Mutational Analysis of a Minibinder Against the Exodeoxyribonuclease 7 Small Subunit

A phenylalanine midway along the exodeoxyribonuclease 7 small subunit presents its aromatic ring within a long, largely hydrophobic helical surface bordered by acidic side chains. This protein is the target, and the starting design is a 94-residue minibinder that lays two helices against it. Every structure and binding outcome described here comes from computation, not from experiment.

Target sequence: MSEEEHKEHAPTFEEAMEHLEQIVTKLEENDVPLEKAIDLFQEGMALSKICHDKLESVSKKMDQMISSDGESKPFTLREDDQQ

Starting binder sequence: MKEKKEIKELRKEYKKALKKDIKDFKKLTNSFYKIAVKFKPLIKGKSDKDYEILKALYNKIFTKKLRKQIRFIRKRFKDRKKIKRILKKLLKKR

Computed backbone of the complex, before any changes:
């Protein structure tokens, strides 16, 4: 009950990794009903996509900061929560 | 000079590790999708016996694969955190 409320917000990367490990552990259990297994697969897919999107966002931020050959100043300004 | 070159190499290393993890999460997402597609028809009309057979297969092959992928991602995540910490120090975040 309370745990469902905790999962309403978007997880951090570390939280998503923990949940992915839990999903694998649950799938390794031999008493998983078919519908539950499918729910776990779908949950794993969603978490994995969240992680993918988070890392792509970081990669895009690094590209926007551009070459470190530009200037340190653009790097600092963009990382200081300008957008 | 030496710090400037080190920063450049560390950023390159960070980005390389990041790209590997992005690719691995795409694989992970696809792995979950493919197995869900295989299991979904069993709800409609196949017996619990077909599910037990398929479940035995996924425990043997699928979960081992997933665990290995997650382990590599965790290791690279730790490596990236280390690089990020070093970069913060070199870029004078103090």
């Amino acid at each position: 009950m309370s745990e469902e409320e905790h999962k309403e917000h978007a997880p951090t990367f570390e939280e998503a990794m923990e949940h992915l490990e839990q999903i694998v552990t649950k799938l390794e259990e031999n008493d998983v009903p078919l519908e539950k297994a499918i729910d776990l697969f779908q949950e794993g897919m969603a978490l994995s996509k969240i992680c993918h999107d988070k890392l792509e966002s970081v990669s895009k931020k690094m590209d926007q900061m551009i070459s470190s050959d530009g200037e340190s100043k653009p790097f600092t300004l963009r990382e200081d929560d300008q957008q | 000079m030496k710090e400037k070159k080190e920063i450049k190499e560390l950023r390159k290393e960070y980005k390389k590790a990041l790209k590997k993890d992005i690719k691995d999460f795409k694989k992970l997402t696809n792995s979950f999708y493919k197995i869900a597609v295989k299991f979904k028809p069993l709800i409609k009309g196949k017996s619990d016996k077909d599910y037990e057979i398929l479940k035995a297969l996924y425990n043997k092959i699928f979960t081992k694969k997933l665990r290995k992928q997650i382990r590599f991602i965790r290791k690279r995540f730790k490596d990236r955190k280390k690089i990020k910490r070093i970069l913060k120090k070199l870029l004078k975040k103090r």

In the starting model, the binder's first helix runs from target M62 past S48 to L34, and the second returns along target L27, V24 and M17. Both touch the central phenylalanine, target F41. Each round applies a set of script-chosen mutations to the incumbent, the best design so far. Mutated positions always belong to the binder.

Round 1. F62L and T63K alter the second helix, where F62 rests against target F41 and T63 against target L27 and E28. Relative to the incumbent, the pair is predicted to make a far poorer binder. The variant cannot be placed on the target with confidence, so there are no contacts to explain the loss, and the starting design stays.

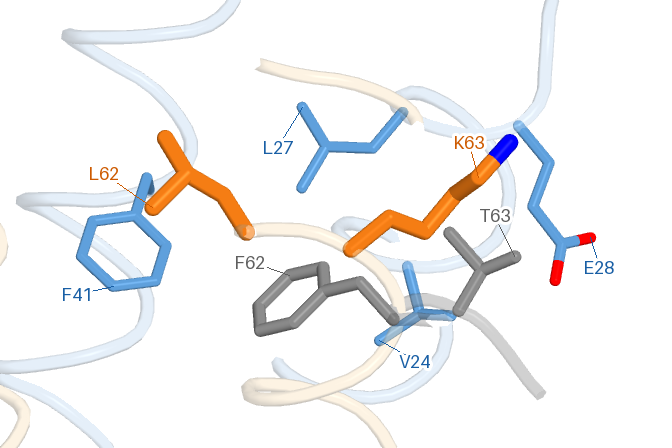
T63K and F62L beside target V24, L27, E28 and F41, with old side chains in gray, new ones in orange and target residues in blue. Only one of the repeated predictions is pictured each time, with dashes for its possible hydrogen bonds; only those that persist from model to model count as bonds in the text.

Round 2. F25Y, L28E, F32I and Y58F arrive together. F25 lies among target F13, M17, S48, C51, H52 and L55; L28 touches target L20 and S48; F32 meets target L20, F41, G44 and M45; and Y58 meets target L27 and F41. The variant is predicted to bind better and becomes the incumbent. The binder shifts on the target: Y25 hydrogen-bonds to the backbone of target M45, F58 moves to target L34, and E28 and I32 have no stable partner. Binder I7, K8 and R11 gain contacts around target M62 and I66. The benefit may come from this repositioning, which cannot be assigned to one mutation.

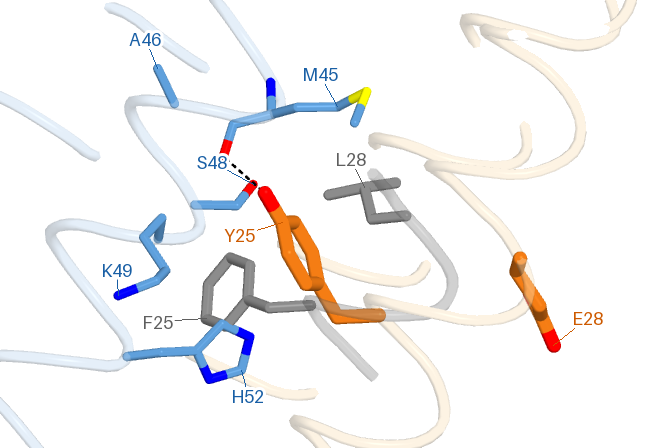
F25Y and L28E near target M45, S48, K49 and H52, with the old binder superimposed on the new pose.

Round 3. The mutations are Y33F, I43L, R67D and L87I. Y33 covers target I38, F41, Q42 and M45, I43 touches target L34, R67 forms a salt bridge with target E28, and L87 is free. The modeled complex suggests looser binding than the incumbent's. F33 keeps only target I38 and Q42, while D67 sets a negative charge beside target E28. Repulsion and lost packing plausibly outweigh the new contact of I87 with target M62.

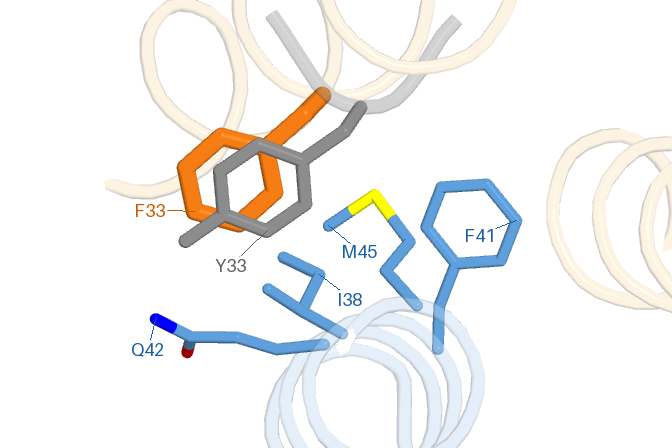
Y33F with target I38, F41, Q42 and M45.

Round 4. R11F and L87S replace an arginine that lies along target M62 and I66 and pairs with target D63, and a leucine without a regular partner. The predicted effect on binding is neutral, and the incumbent stays. F11 gives up the salt bridge but keeps the hydrophobic contacts, and S87 grazes target I66. That charge pair therefore appears dispensable.

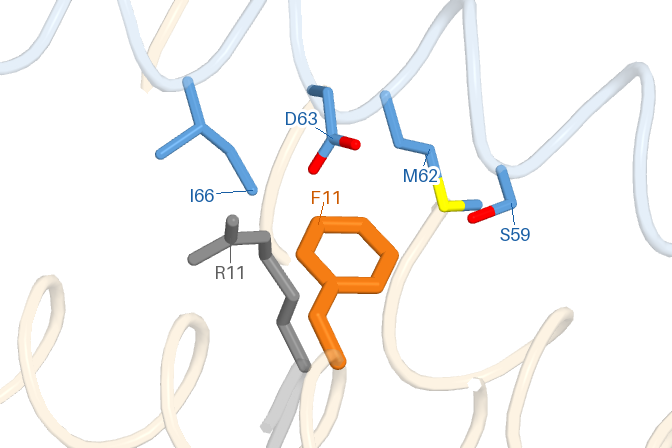
R11F with target S59, M62, D63 and I66.

Round 5. Y14R, Y25F, I32F and F62V are combined. Y14 and Y25 hydrogen-bond to the target backbone at L55 and M45 respectively, I32 is unengaged, and F62 sits among target L27, A37, I38 and F41. The set is expected to make the design a much poorer binder. R14 pairs with target D63 and F32 reaches target F41, but both backbone hydrogen bonds vanish and V62 covers less surface. Any of these losses could contribute.

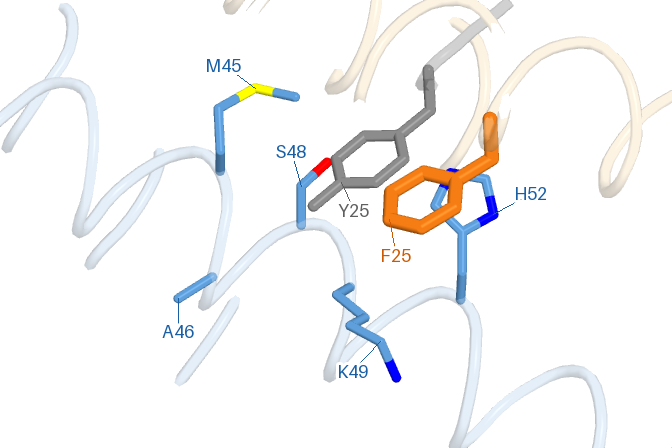
Y25F with target M45, S48, K49 and H52.

Round 6. Y14V and F62L shrink two aromatic residues: Y14, which touches target L55, S59 and M62, and F62, in the patch around target F41. The variant is computed to be a far worse binder than the incumbent. V14 no longer holds the target, L62 loses target I38, and binder R11 leaves target M62 and D63. The shorter side chains may loosen both regions at once.

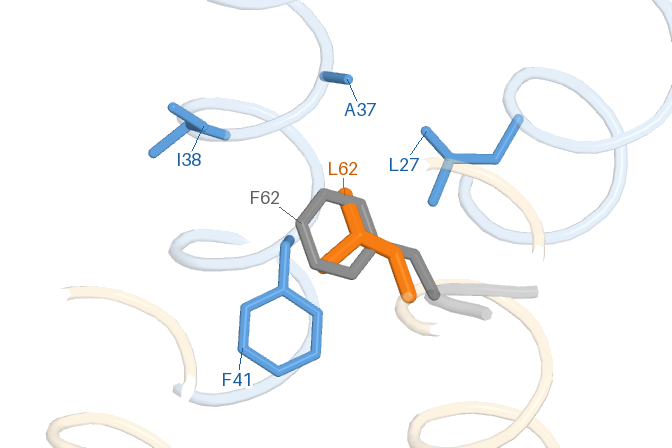
F62L with target L27, A37, I38 and F41.

Round 7. Y14K changes the same tyrosine, and F77I changes a ring lying against target F13 and L55. The model suggests that the pair weakens binding. I77 retains both partners, whereas K14 has none and binder L18 slips from target L55. Loss of the tyrosine is the likelier cause, since a flexible lysine is a poor stand-in for a flat ring.

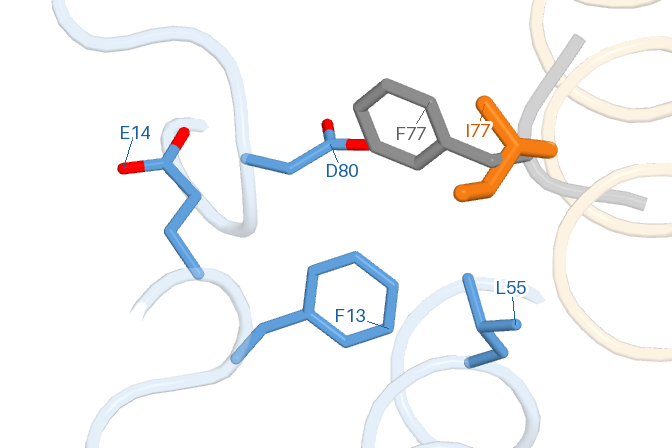
F77I with target F13, E14, L55 and D80.

Round 8. K55L and R80Q remove two positive charges, K55 beside target V32 and P33 and R80 beside target V58. The computed verdict is neutral, and neither is carried forward from this round. Binder L55 moves to target L34, while Q80 hydrogen-bonds to the backbone of target L55 and touches target V58 and M62. Contacts lost by binder I7, K8 and R11 may cancel these gains.

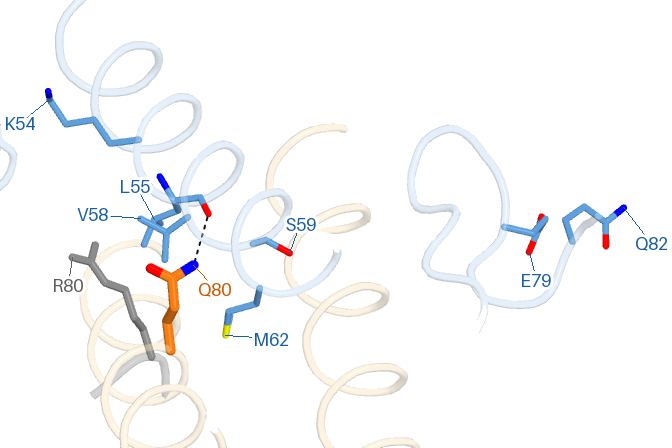
R80Q with target L55, V58, S59 and M62.

Round 9. The set is T29K, K55H, L66F and K88A. T29 touches target F41 and M45, K55 touches target V32 and P33, L66 sits among target L20, V24, F41 and G44, and K88 is free. Together the mutations are predicted to make a far poorer binder. F66 spreads over more of the target, but K29 loses target F41 and binder Y33 loses target I38 and M45. Added bulk at the center may disturb neighboring packing.

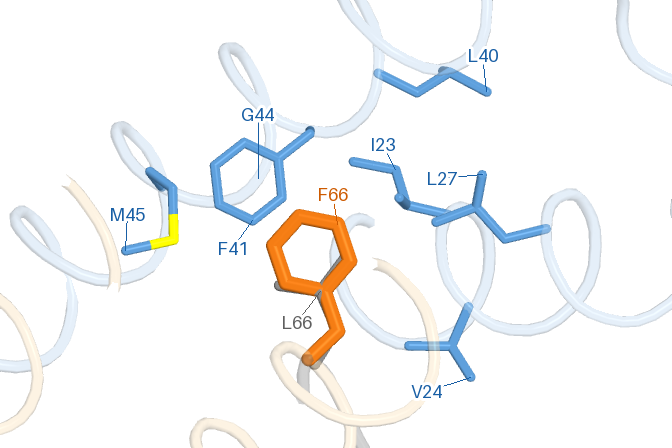
L66F with target I23, V24, L27, F41, G44 and M45.

Round 10. R67Q and R76V replace arginines, the first lying on target V24 and paired with target E28, the second on target L55. The variant is modeled as a much worse binder than the incumbent. V76 still touches target L55, and Q67 exchanges the salt bridge for a hydrogen bond. Losing positive charge against an acidic target may matter, although the modest contact changes do not fully explain so large a drop.

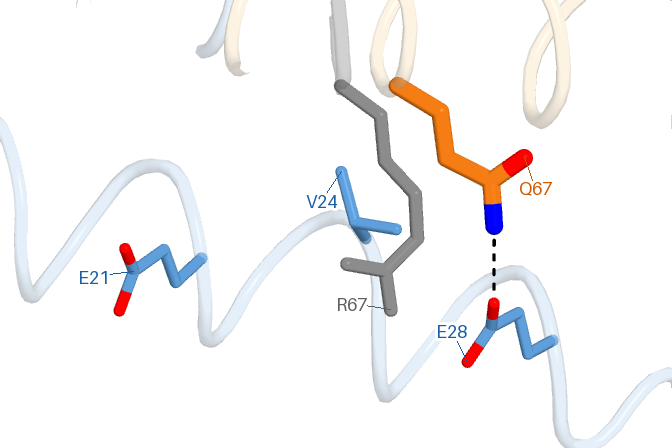
R67Q with target E21, V24 and E28.

Round 11. Y14I, K40R, R74L and K88W are applied. Y14 contacts target L55, S59 and M62, K40 lies against target E35 and I38, R74 touches target M17, and K88 is unengaged. The modeled complex points to much looser binding. L74 keeps its partner, but I14, R40 and W88 find none, and binder Y25 loses its hydrogen bond to the target backbone. Disengagement along the first helix is a plausible cause.

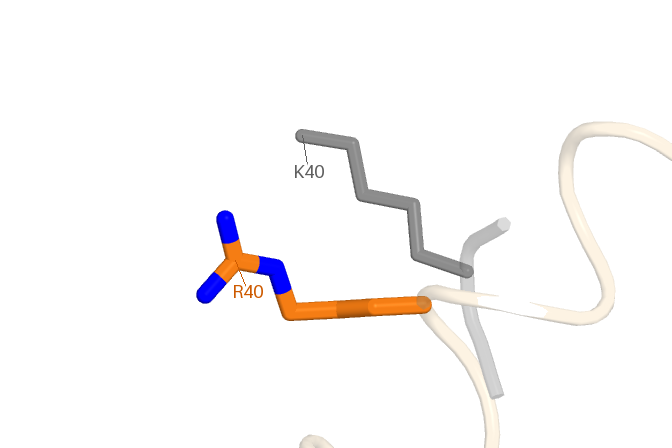
K40R, with the old binder superimposed on the new pose and no target residue near enough to draw.

Round 12. The mutations are I22L, K40N, K55I and L87N. I22 touches target H52, K40 target E35 and I38, and K55 target V32 and P33, while L87 has no lasting contact. The prediction for binding is unfavorable. L22 and N40 lose their partners, I55 turns to target L34, and N87 only brushes target M65. Binder T29 and Y33 also shed contacts, again suggesting a less well seated first helix.

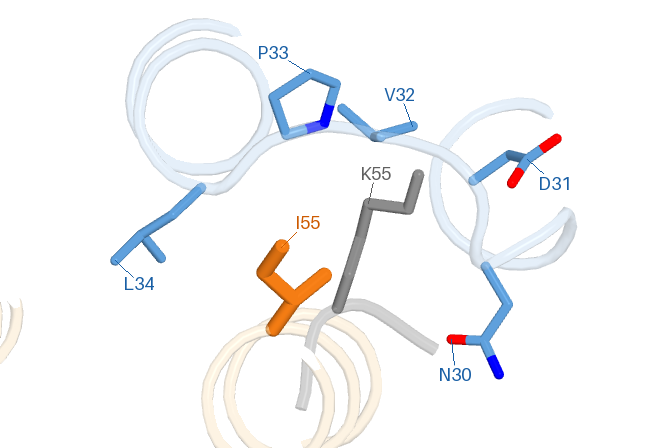
K55I with target N30, V32, P33 and L34.

Round 13. A36I enlarges a residue facing target I38, and R80Q changes the arginine on target V58. Relative to the incumbent, the pair is predicted to make a better binder, and both are carried forward. I36 presents a larger hydrophobic group to target I38, and Q80 keeps target V58 while hydrogen-bonding to the backbone of target L55. Binder Y14 loses its own bond to that backbone. Because R80Q with K55L is neutral, I36 may supply the gain, but neither mutation is tested alone.

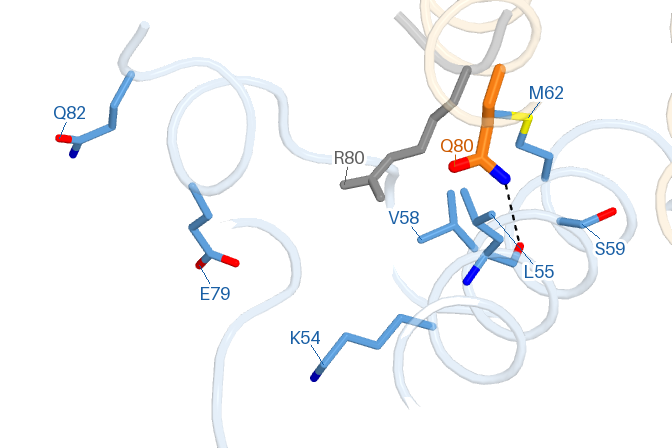
R80Q beside target K54, L55, V58 and M62.

Round 14. R11E, A56P, I70Y and L87F modify the new incumbent. R11 engages target S59, M62, D63 and I66, A56 is free, I70 meets target M17, L20 and E21, and L87 now touches target M62 and I66. The variant is expected to bind about as well and is not adopted. Y70 adds a hydrogen bond to target E21 and F87 reaches target M65 and F75. These gains may be offset by E11 lying near the like-charged target D63, and by binder R74 losing its salt bridge to target E21.

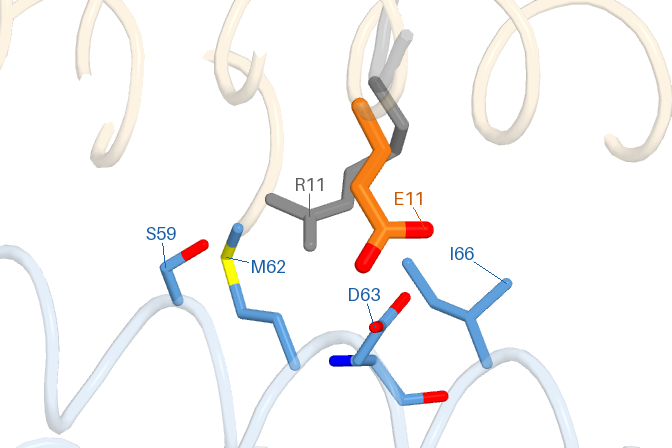
R11E with target S59, M62, D63 and I66.

Round 15. F62Y adds a hydroxyl to the ring on target A37, I38 and F41, and R74T shortens the arginine that spans target M17 and E21. The model suggests weaker binding. Y62 keeps its partners and adds target L27, whereas T74 loses the salt bridge and scarcely reaches target M17. The contacts implicate position 74, though burying a hydroxyl could also carry a cost.

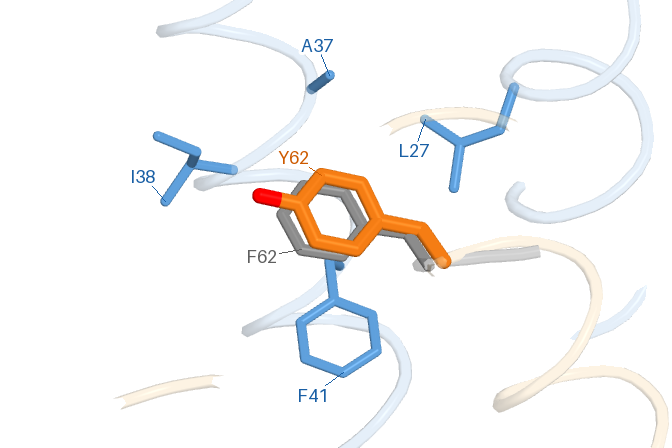
F62Y with target L27, A37, I38 and F41.

Round 16. L54P, F62L, R74A and F77M all fall in the second helix. L54 grazes target L34, F62 covers target A37, I38 and F41, R74 spans target M17 and E21, and F77 touches target F13 and L55. The computed effect is strongly unfavorable. P54 and A74 make no stable contact, L62 loses target I38, and M77 loses target L55. Besides the missing salt bridge, proline may distort the helix.

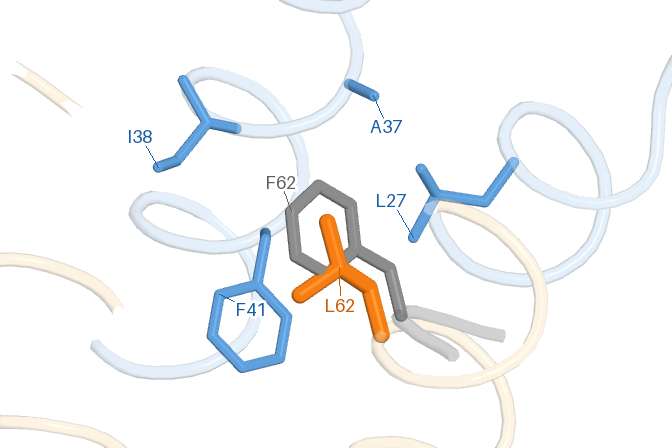
F62L beside target L27, A37, I38 and F41.

Round 17. R11Q, I22E, A56K and K88Q change the arginine paired with target D63, the isoleucine on target H52, and two unengaged residues. They are predicted to yield an equivalent binder, so the incumbent stays. Q11 hydrogen-bonds to target S59 and D63, and E22 still lies on target H52, although close to the acidic target E56. The replacements seem to preserve enough of the original interactions.

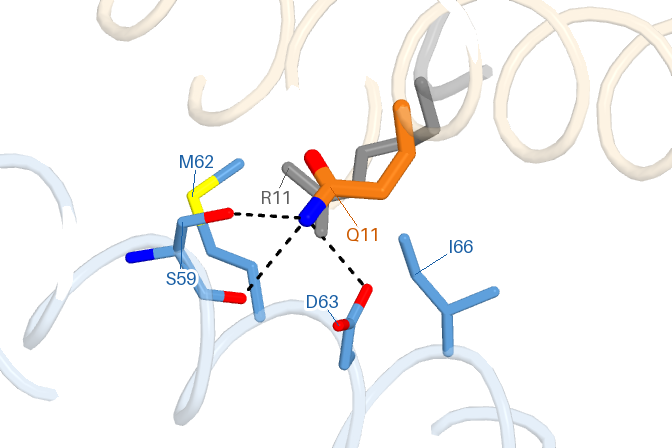
R11Q with target S59, M62, D63 and I66.

Round 18. R11Q is combined with F62L, I73H and F77S. R11 pairs with target D63, F62 lies by target F41, I73 sits among target F13, M17, S48, C51 and H52, and F77 touches target F13 and L55. The variant is modeled as about as good a binder as the incumbent, which is retained. L62 loses target I38 and S77 loses target L55, but H73 keeps its neighbors and adds hydrogen bonding to target S48. This, with new salt bridges from binder K4 and K40 to target D69 and E35, may compensate for the lost rings.

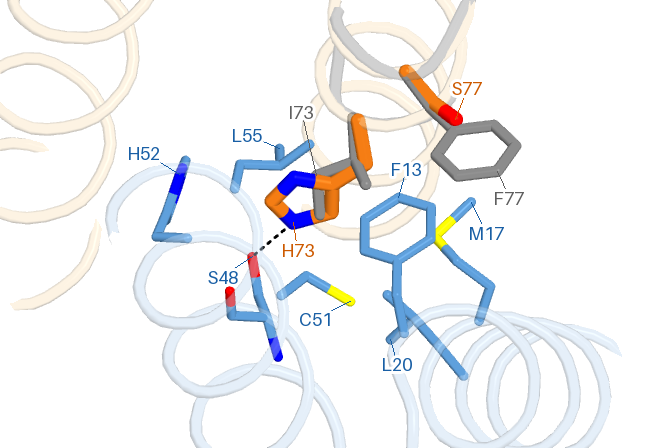
I73H and F77S with target F13, M17, S48, C51, H52 and L55.

Round 19. The mutations are I22P, I36M, R74Q and L87M. I22 touches target H52, I36 target I38, R74 target M17 and E21, and L87 target M62 and I66. The modeled complex suggests far looser binding. M36 adds target F41 and M87 moves to target M65 and F75, but P22 loses contact, Q74 forms no salt bridge, and binder R11 and K15 lose theirs with target D63. A proline within the first helix and the broken charge pairs are both plausible causes.

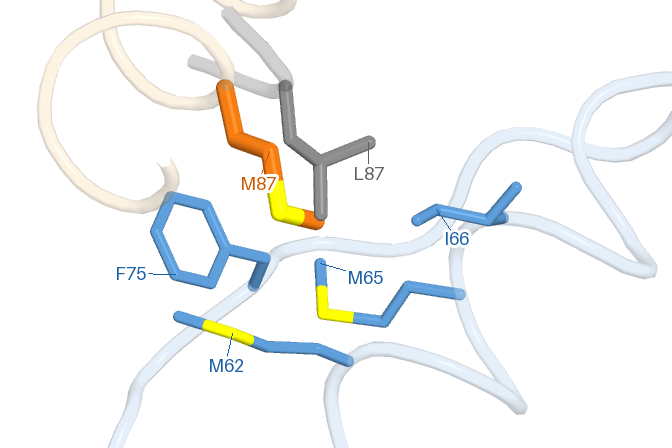
L87M with target M62, M65, I66 and F75.

The best design overall is that of round 13, which carries F25Y, L28E, F32I, A36I, Y58F and R80Q. It is predicted to bind far better than the starting design, and its interface is modeled with confidence.

Final binder sequence: MKEKKEIKELRKEYKKALKKDIKDYKKETNSIYKIIVKFKPLIKGKSDKDYEILKALFNKIFTKKLRKQIRFIRKRFKDQKKIKRILKKLLKKR

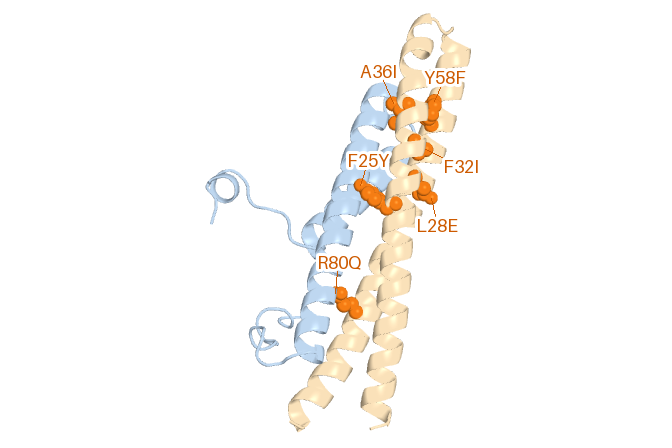
The final complex, with the target in pale blue, the binder in pale orange and side chains that differ from the start as orange spheres.

Against this target, the predictions favor a continuous hydrophobic face shared between two helices. Binder I43, Y51 and F58 gather around target L34; binder I32, I36, F62 and L66 cover the region of target I38 and F41; and binder I70, I73 and F77 meet the patch around target F13 and M17. Phenylalanine is the best-supported choice at binder positions 62 and 77, although smaller residues are tolerated in one combination that gains polar contacts elsewhere. Side chains that hydrogen-bond to the target backbone, binder Y25 and Q80, accompany the predicted improvements.

At the acidic edge, the predictions favor long, positive side chains at binder positions 67 and 74, opposite target E28 and E21, since every variant replacing either arginine fares worse. Binder position 11 is more permissive, accepting phenylalanine, glutamate or glutamine in neutral variants. The models argue against replacing binder Y14, even though it has no steady contact in the final complex. They also disfavor sets that place proline at binder positions 22 or 54 or add bulk at 29 and 66. Because mutations always arrive in groups, each of these preferences remains an inference.